# Nanobody substitutions against a Halobellus winged helix-turn-helix transcriptional regulator

Target, a winged helix-turn-helix transcriptional regulator from Halobellus: MNILLGNRTHVIERIENEVEMLERHLRVLRLVIRNEPIGIVQLADELSIPDHKVRYSLRVLEEEGLIEPTDRGATTTDDLRTYLNGANDRIDGLRERVGALAIGGGSGDRDNAATADTRASEP

Starting nanobody, numbered sequentially along the chain: QVQLQESGGGLVQAGGSLRLSCAASGYSVRSLDVGWYRQAPGKEREFVAAISAGGSTNYADSVKGRFTISRDNAKNTVYLQMNSLKPEDTAVYYCAAKRWYEPEISYWGQGTQVTVSS

Backbone model:
Amino acid sequence: MNILLGNRTHVIERIENEVEMLERHLRVLRLVIRNEPIGIVQLADELSIPDHKVRYSLRVLEEEGLIEPTDRGATTTDDLRTYLNGANDRIDGLRERVGALAIGGGSGDRDNAATADTRASEP
Amino acid sequence: QVQLQESGGGLVQAGGSLRLSCAASGYSVRSLDVGWYRQAPGKEREFVAAISAGGSTNYADSVKGRFTISRDNAKNTVYLQMNSLKPEDTAVYYCAAKRWYEPEISYWGQGTQVTVSS
Repeated sequence: MNILLGNRTHVIERIENEVEMLERHLRVLRLVIRNEPIGIVQLADELSIPDHKVRYSLRVLEEEGLIEPTDRGATTTDDLRTYLNGANDRIDGLRERVGALAIGGGSGDRDNAATADTRASEP
Repeated sequence: QVQLQESGGGLVQAGGSLRLSCAASGYSVRSLDVGWYRQAPGKEREFVAAISAGGSTNYADSVKGRFTISRDNAKNTVYLQMNSLKPEDTAVYYCAAKRWYEPEISYWGQGTQVTVSS
């Protein structure tokens, strides 16, 4: 972070930070699925992260409708299956979109598309 | 933004009953830990009763067996049924809440006066 220039942050770094947060949210969700009901202390211990990060992830997951409270901790909701059916496809799509990004300096992908045209003689 | 509004206070004779209501808005009461606190003149605010988002209840020793806390998710409201009231129960009663995953109370109502005459 460049404190002298204020709030400047690289665009790629902002994406990396969001992916890290998504990673944590999904790690918390997977533990709830496996161990429900599960409390904050156990979640923090198993993930080796501070309690406040677990609380933040639980807030996000509850706002998405994926978990709900019990007297013994967090548990999943009926909306989870619908979410999971769509989420992996969306993550796969993001993976492909990110993989197609090239910053100048000799990407061969356009050459491969042109090579595919010259490969039209294949049986 | 969670907002809490108490109602149901008033004047009652010793041995009588009152039911306090705490209507929540801006968040589902099913996901709140909600408590009642009271403050008598010249005294510090003290815990009375609480209900967790999971449904567990807890009571101060001075009110056990006389007070019952409950939740109505359809009305988004928490109740405090106060029976066998005593003059020492006289106080302003406050509803207070936090989201279930938060460590501390974040939301307070304005209070409702309960006065128990002898």

All structures and binding changes described here are computed predictions, not laboratory measurements.

## Y101->I

In CDR3, Y101 packs against target R59 and makes a backbone hydrogen bond to target R55. Y101->I is a predicted loss for binding. The variant has no reliable pose, perhaps because branched isoleucine cannot replace a flat ring against arginine.

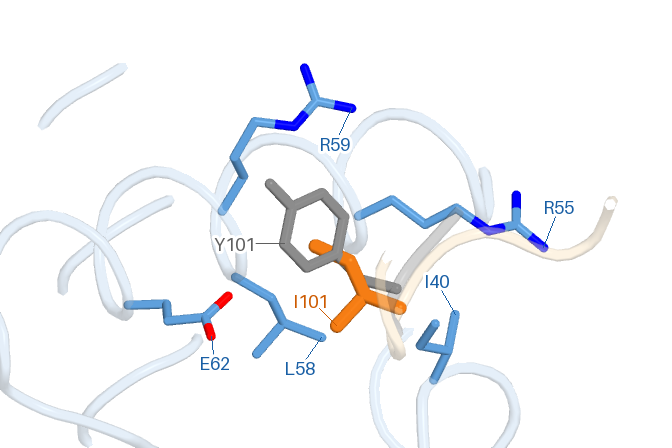
Y101->I near target R55 and R59, with the old side chain gray, the new one orange and target residues blue. In every panel, a dashed line is a polar contact in that particular model; the description keeps to bonds found in a majority of the models.

## Y27->K, Y101->W, E102->S

Y27 in CDR1 hydrogen-bonds to target E62, while Y101 rests on target R59 and E102 grazes target R55. For binding to the target, the combination is predicted to be detrimental. Its placement is uncertain, and no single substitution can be blamed.

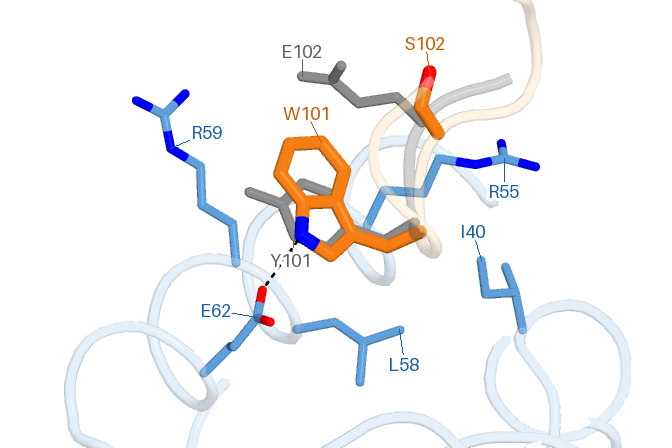
Y101->W and E102->S near target R55, L58 and R59.

## V29->I, Y101->E, S106->I

Of these residues, only Y101 has steady target contacts. Following the substitutions, the modelled complex is much less stable, with no dependable pose. Losing the ring may outweigh any attraction between glutamate and the target's arginines, though the other changes could contribute.

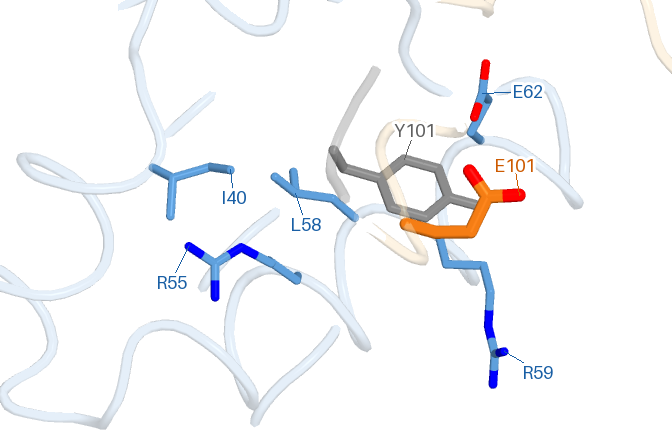
Y101->E overlaid on the parent's pose, near target R55 and R59.

## Y27->K, S31->F, P103->A

In CDR1, Y27 and S31 both hydrogen-bond to target E62; in CDR3, P103 packs against target R55. Together, the substitutions are a large predicted gain for binding, and this variant becomes the parent sequence.

K27 forms a salt bridge with target E62, and F31 packs against target E62 and P69. A103 only brushes target R55, and the binder's W100 stops packing on target E62 but keeps its hydrogen bond. Charge pairing and added nonpolar contact plausibly help, although this variant cannot separate them.

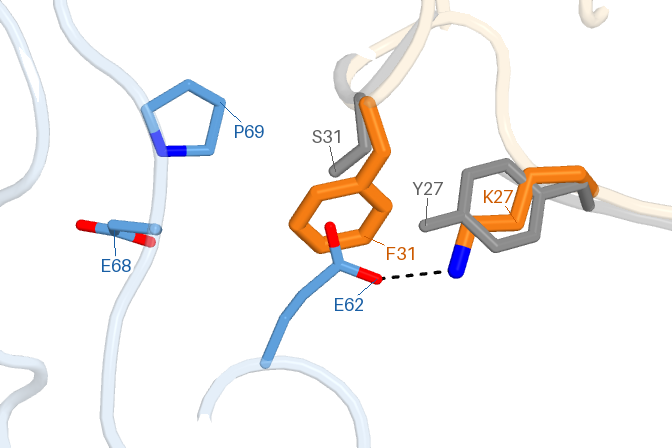
S31->F and Y27->K beside target E62, E68 and P69.

## F31->R, G54->N, E102->Q

F31 lies against target E62 and P69, G54 in CDR2 skims target T70 and D71, and E102 grazes target R55. For binding, this set is predicted to be strongly detrimental. No convincing pose emerges; despite the acidic neighbours, arginine may be a poor replacement for the ring.

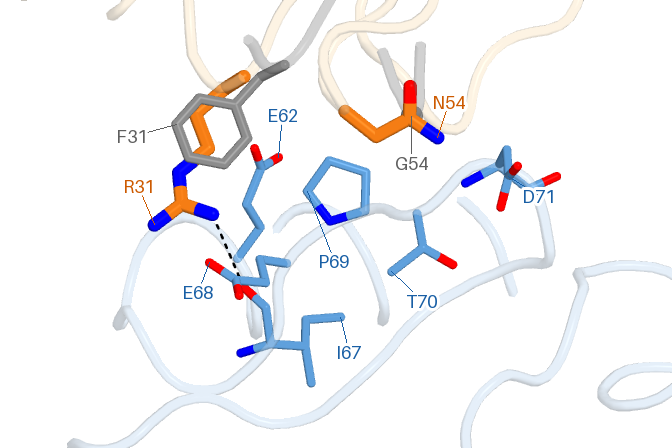
F31->R and G54->N near target E62, P69, T70 and D71.

## Y101->W

In the parent sequence, Y101 packs against target L58 and R59, with its backbone bonded to target R55. Following Y101->W, the predicted complex is much less stable. Tryptophan keeps those interactions and adds a hydrogen bond to target E62, so the contacts do not explain the loss.

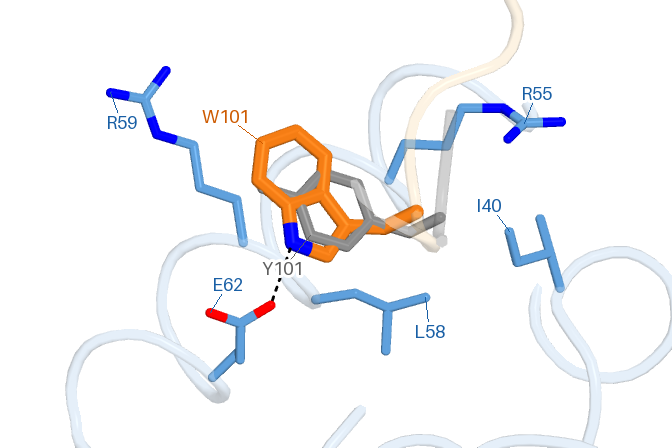
Y101->W among target R55, L58, R59 and E62.

## F31->Y, A53->S, E102->S

F31 and the CDR2 residue A53 both pack on target P69, while E102 lightly touches target R55. These substitutions are a large predicted loss for binding. The contacts persist, and Y31 also reaches target E68. Placing two hydroxyls beside a nonpolar proline may be costly, but neither is tested alone.

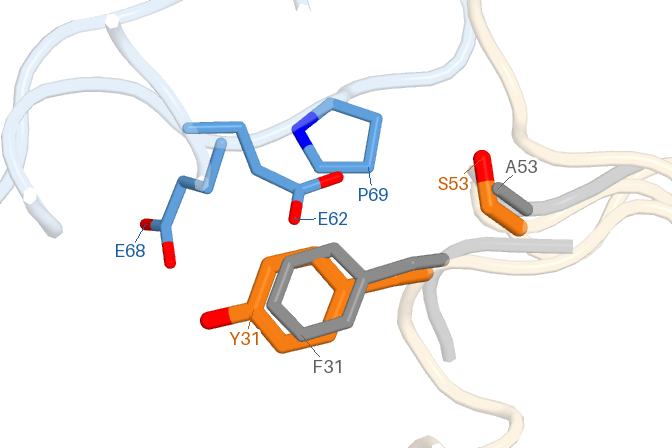
F31->Y and A53->S around target E62, E68 and P69.

## F31->Y, W100->F, Y101->F

W100 in CDR3 packs against target L58, I67, P69 and A74 and hydrogen-bonds to target E62. F31 shares target P69, and Y101 shares target L58. For binding, exchanging all three rings is expected to be highly detrimental. The pose becomes uncertain, suggesting that aromatic character alone is insufficient.

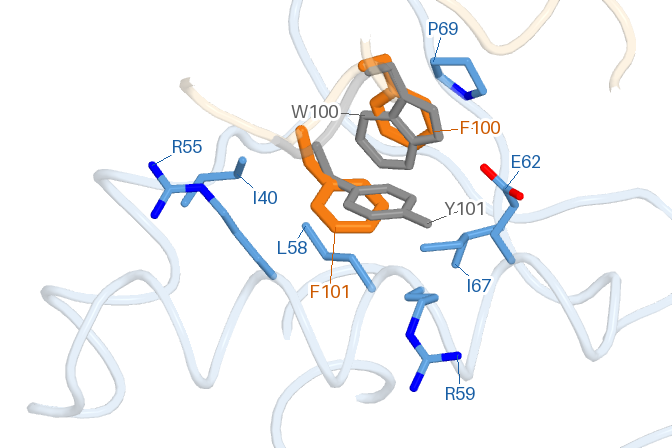
W100->F and Y101->F overlaid on the parent's pose, near target L58, R59, I67 and P69.

## S52->F

S52 in CDR2 makes only glancing contact with target D71. Following S52->F, the modelled complex is more stable, and the substitution joins the parent sequence. F52 touches that aspartate just as lightly, so direct contacts leave the gain unexplained.

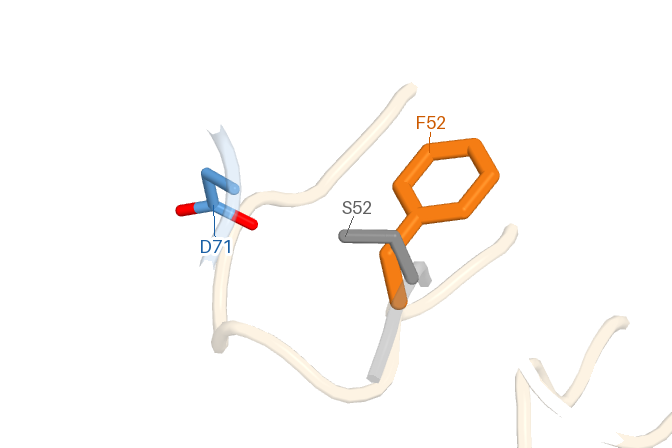
S52->F beside target D71.

## F31->Y, G54->K, E102->W

F31 packs on target E62 and P69, G54 skims the target's P69–D71 loop, and E102 grazes target R55. The trio is a large predicted loss for binding. No reliable pose remains; added bulk may crowd the interface, but the responsible position is unclear.

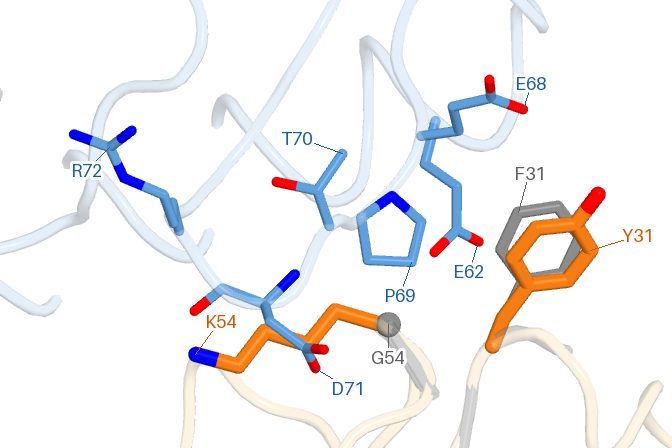
F31->Y and G54->K overlaid on the parent's pose, near target E62, P69 and D71.

## G55->L, S56->M, Y101->N

In CDR2, the backbones of G55 and S56 hydrogen-bond to target D71, and S56 adds a further bond. Y101 contacts target R55, L58 and R59. For binding, this combination is predicted to be severely detrimental.

The bonds to target D71 vanish. N101 keeps the packing but trades the backbone bond to target R55 for a hydrogen bond to target E62. New salt bridges, from binder R99 to target E63 and binder E102 to target R59, apparently cannot compensate.

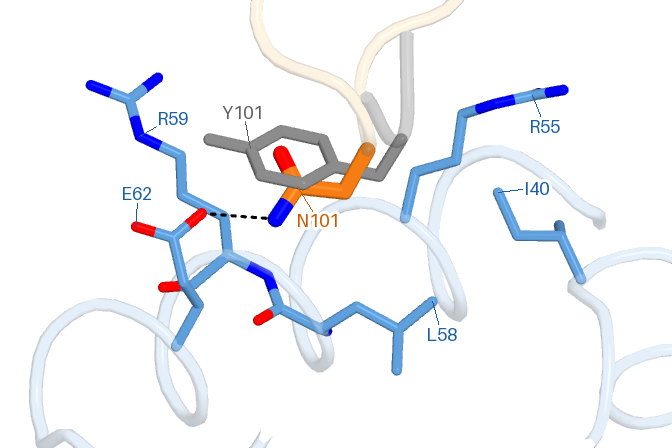
Y101->N among target R55, L58, R59 and E62.

## G54->L

G54 sits in light contact with target P69, T70 and D71. Following G54->L, the predicted complex is less stable. Leucine packs on target P69 and G73, but binder S56 loses its bonds to target D71, and binder K98 approaches the like-charged target R55. The added side chain probably shifts the nanobody's seating.

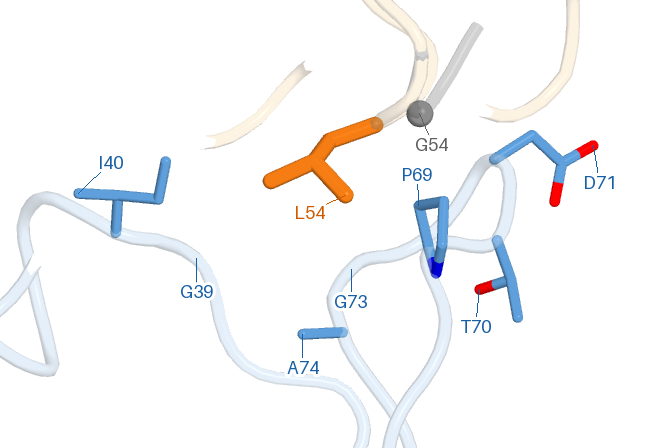
G54->L near target P69, D71 and G73, with the old binder overlaid on the new pose.

## W100->V

W100 spans target L58, I67, P69 and A74 and bonds to target E62. W100->V is a large predicted loss for binding. The variant lacks a credible pose, probably because valine can neither cover this hydrophobic patch nor donate a side-chain hydrogen bond.

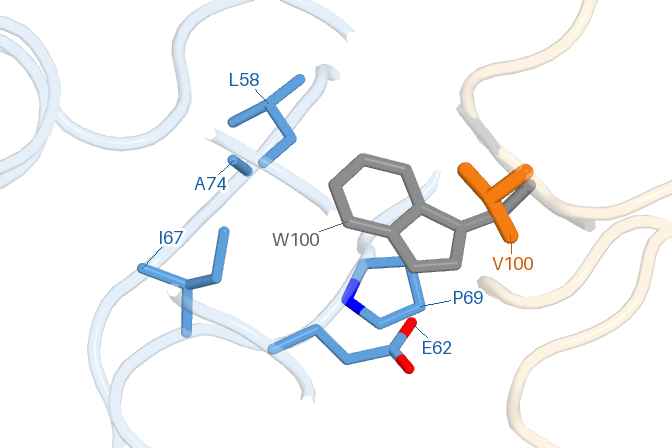
W100->V overlaid on the parent's pose, near target L58, E62, I67, P69 and A74.

## W100->F

Here the tryptophan covering that patch gives way to a single ring. For binding, W100->F is predicted to be strongly detrimental. The pose is again unreliable, suggesting that the site needs the indole's breadth, its NH donor, or both.

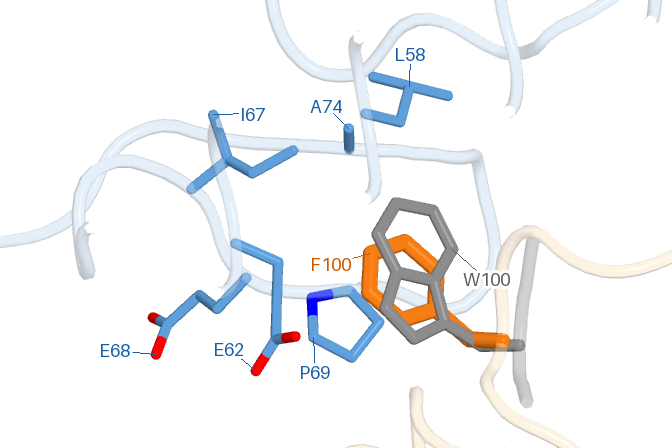
W100->F near target L58, E62, I67, P69 and A74.

## F31->S

This substitution restores the starting residue where F31 packs on target E62 and P69. Following F31->S, the modelled complex is much less stable. Serine regains its hydrogen bond to target E62 but loses the packing, which supports a real contribution from phenylalanine in the earlier three-substitution gain.

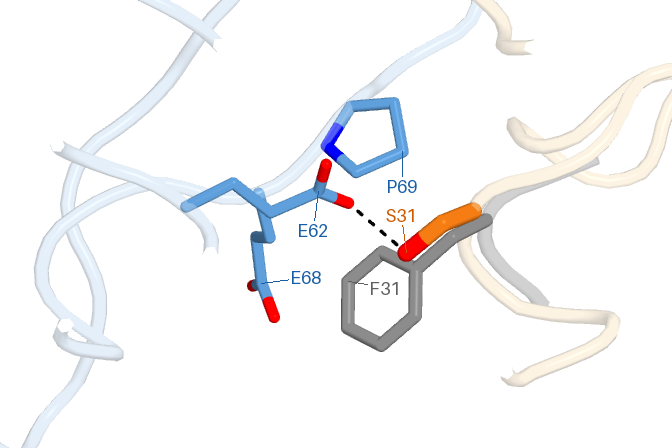
F31->S beside target E62, E68 and P69.

## F31->L

The ring against target E62 and P69 now becomes an aliphatic side chain. F31->L is a predicted loss for binding, though a smaller one than with serine. Leucine retains both contacts, while binder W100 exchanges its hydrogen bond to target E62 for packing. Nonpolar bulk seems to recover only part of the ring's contribution.

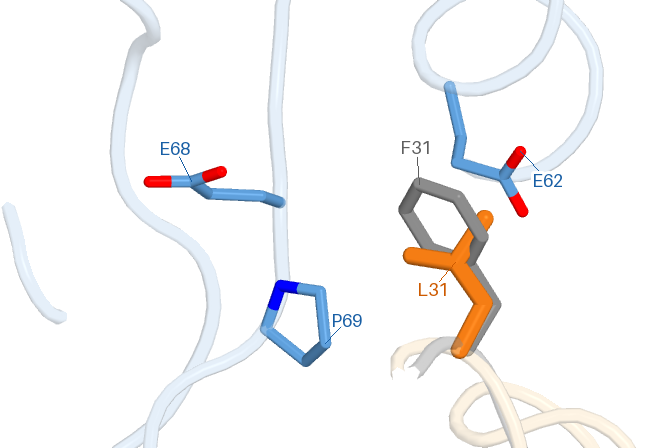
F31->L beside target E62, E68 and P69.

## K27->Y, Y101->L, A103->P

K27 pairs with target E62, Y101 packs on target L58 and R59, and A103 brushes target R55. For binding, these substitutions are predicted to be highly detrimental. L101 preserves the tyrosine's contacts and P103 stays marginal, but the salt bridge becomes a hydrogen bond, and binder W100 loses target L58 while gaining target E68. Either shift could matter.

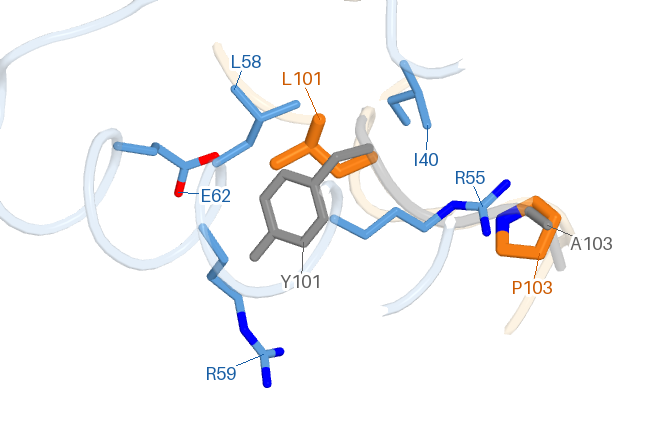
Y101->L and A103->P near target R55, L58 and R59.

## A53->L

The methyl group of A53 packs on target P69. Following A53->L, the predicted complex is much less stable. No trustworthy pose is found, possibly because leucine is too large for this close approach.

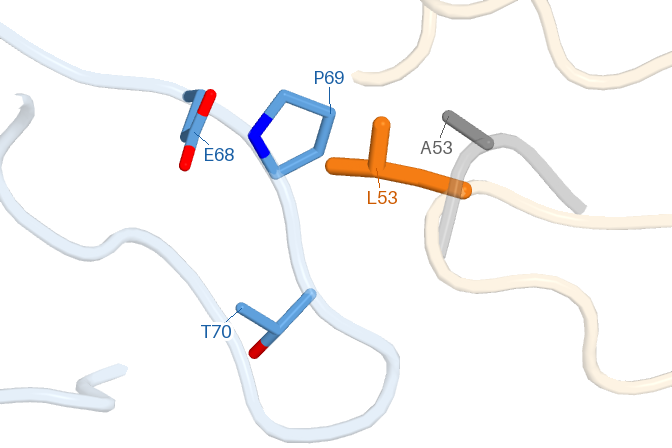
A53->L overlaid on the parent's pose, near target E68, P69 and T70.

## The final design and the target's preferences

The best design carries Y27->K, S31->F, S52->F and P103->A. It has a confidently modelled interface and is predicted to bind far better than the starting nanobody.

Final sequence: QVQLQESGGGLVQAGGSLRLSCAASGKSVRFLDVGWYRQAPGKEREFVAAIFAGGSTNYADSVKGRFTISRDNAKNTVYLQMNSLKPEDTAVYYCAAKRWYEAEISYWGQGTQVTVSS

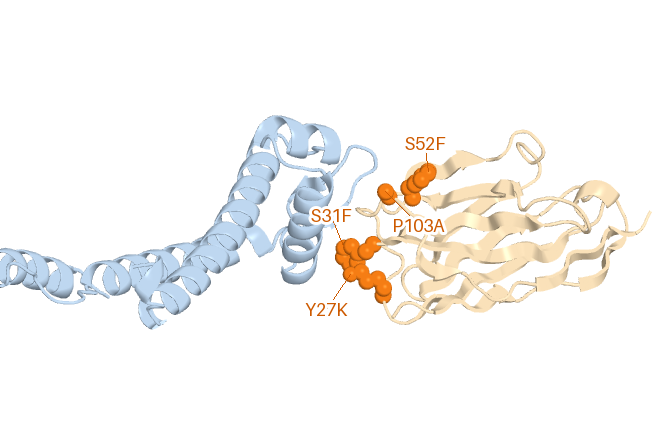
The final complex, with the target pale blue, the binder pale orange and side chains that differ from the start as orange spheres.

The predictions favor three specific rings on the binder: W100 over target L58, I67, P69 and A74, Y101 against target L58 and R59, and F31 across target E62 and P69. Every variant that replaces one of them fares worse, even when the replacement is aromatic.

Around this core, binder K27 and R30 pair with target E62 and E68, respectively, although neither charge is tested alone, and the same holds for A103. In CDR2, the predictions favor small residues at 53 and 54, with G55 and S56 positioned to hydrogen-bond to target D71. Phenylalanine is preferred to serine at 52 for reasons that remain unclear.

The changes to avoid, on these predictions, are shrinking W100, replacing F31 or Y101, and adding bulk at 53 or 54. Extra contacts alone are a poor guide, since several variants gain them and are still predicted to bind less well.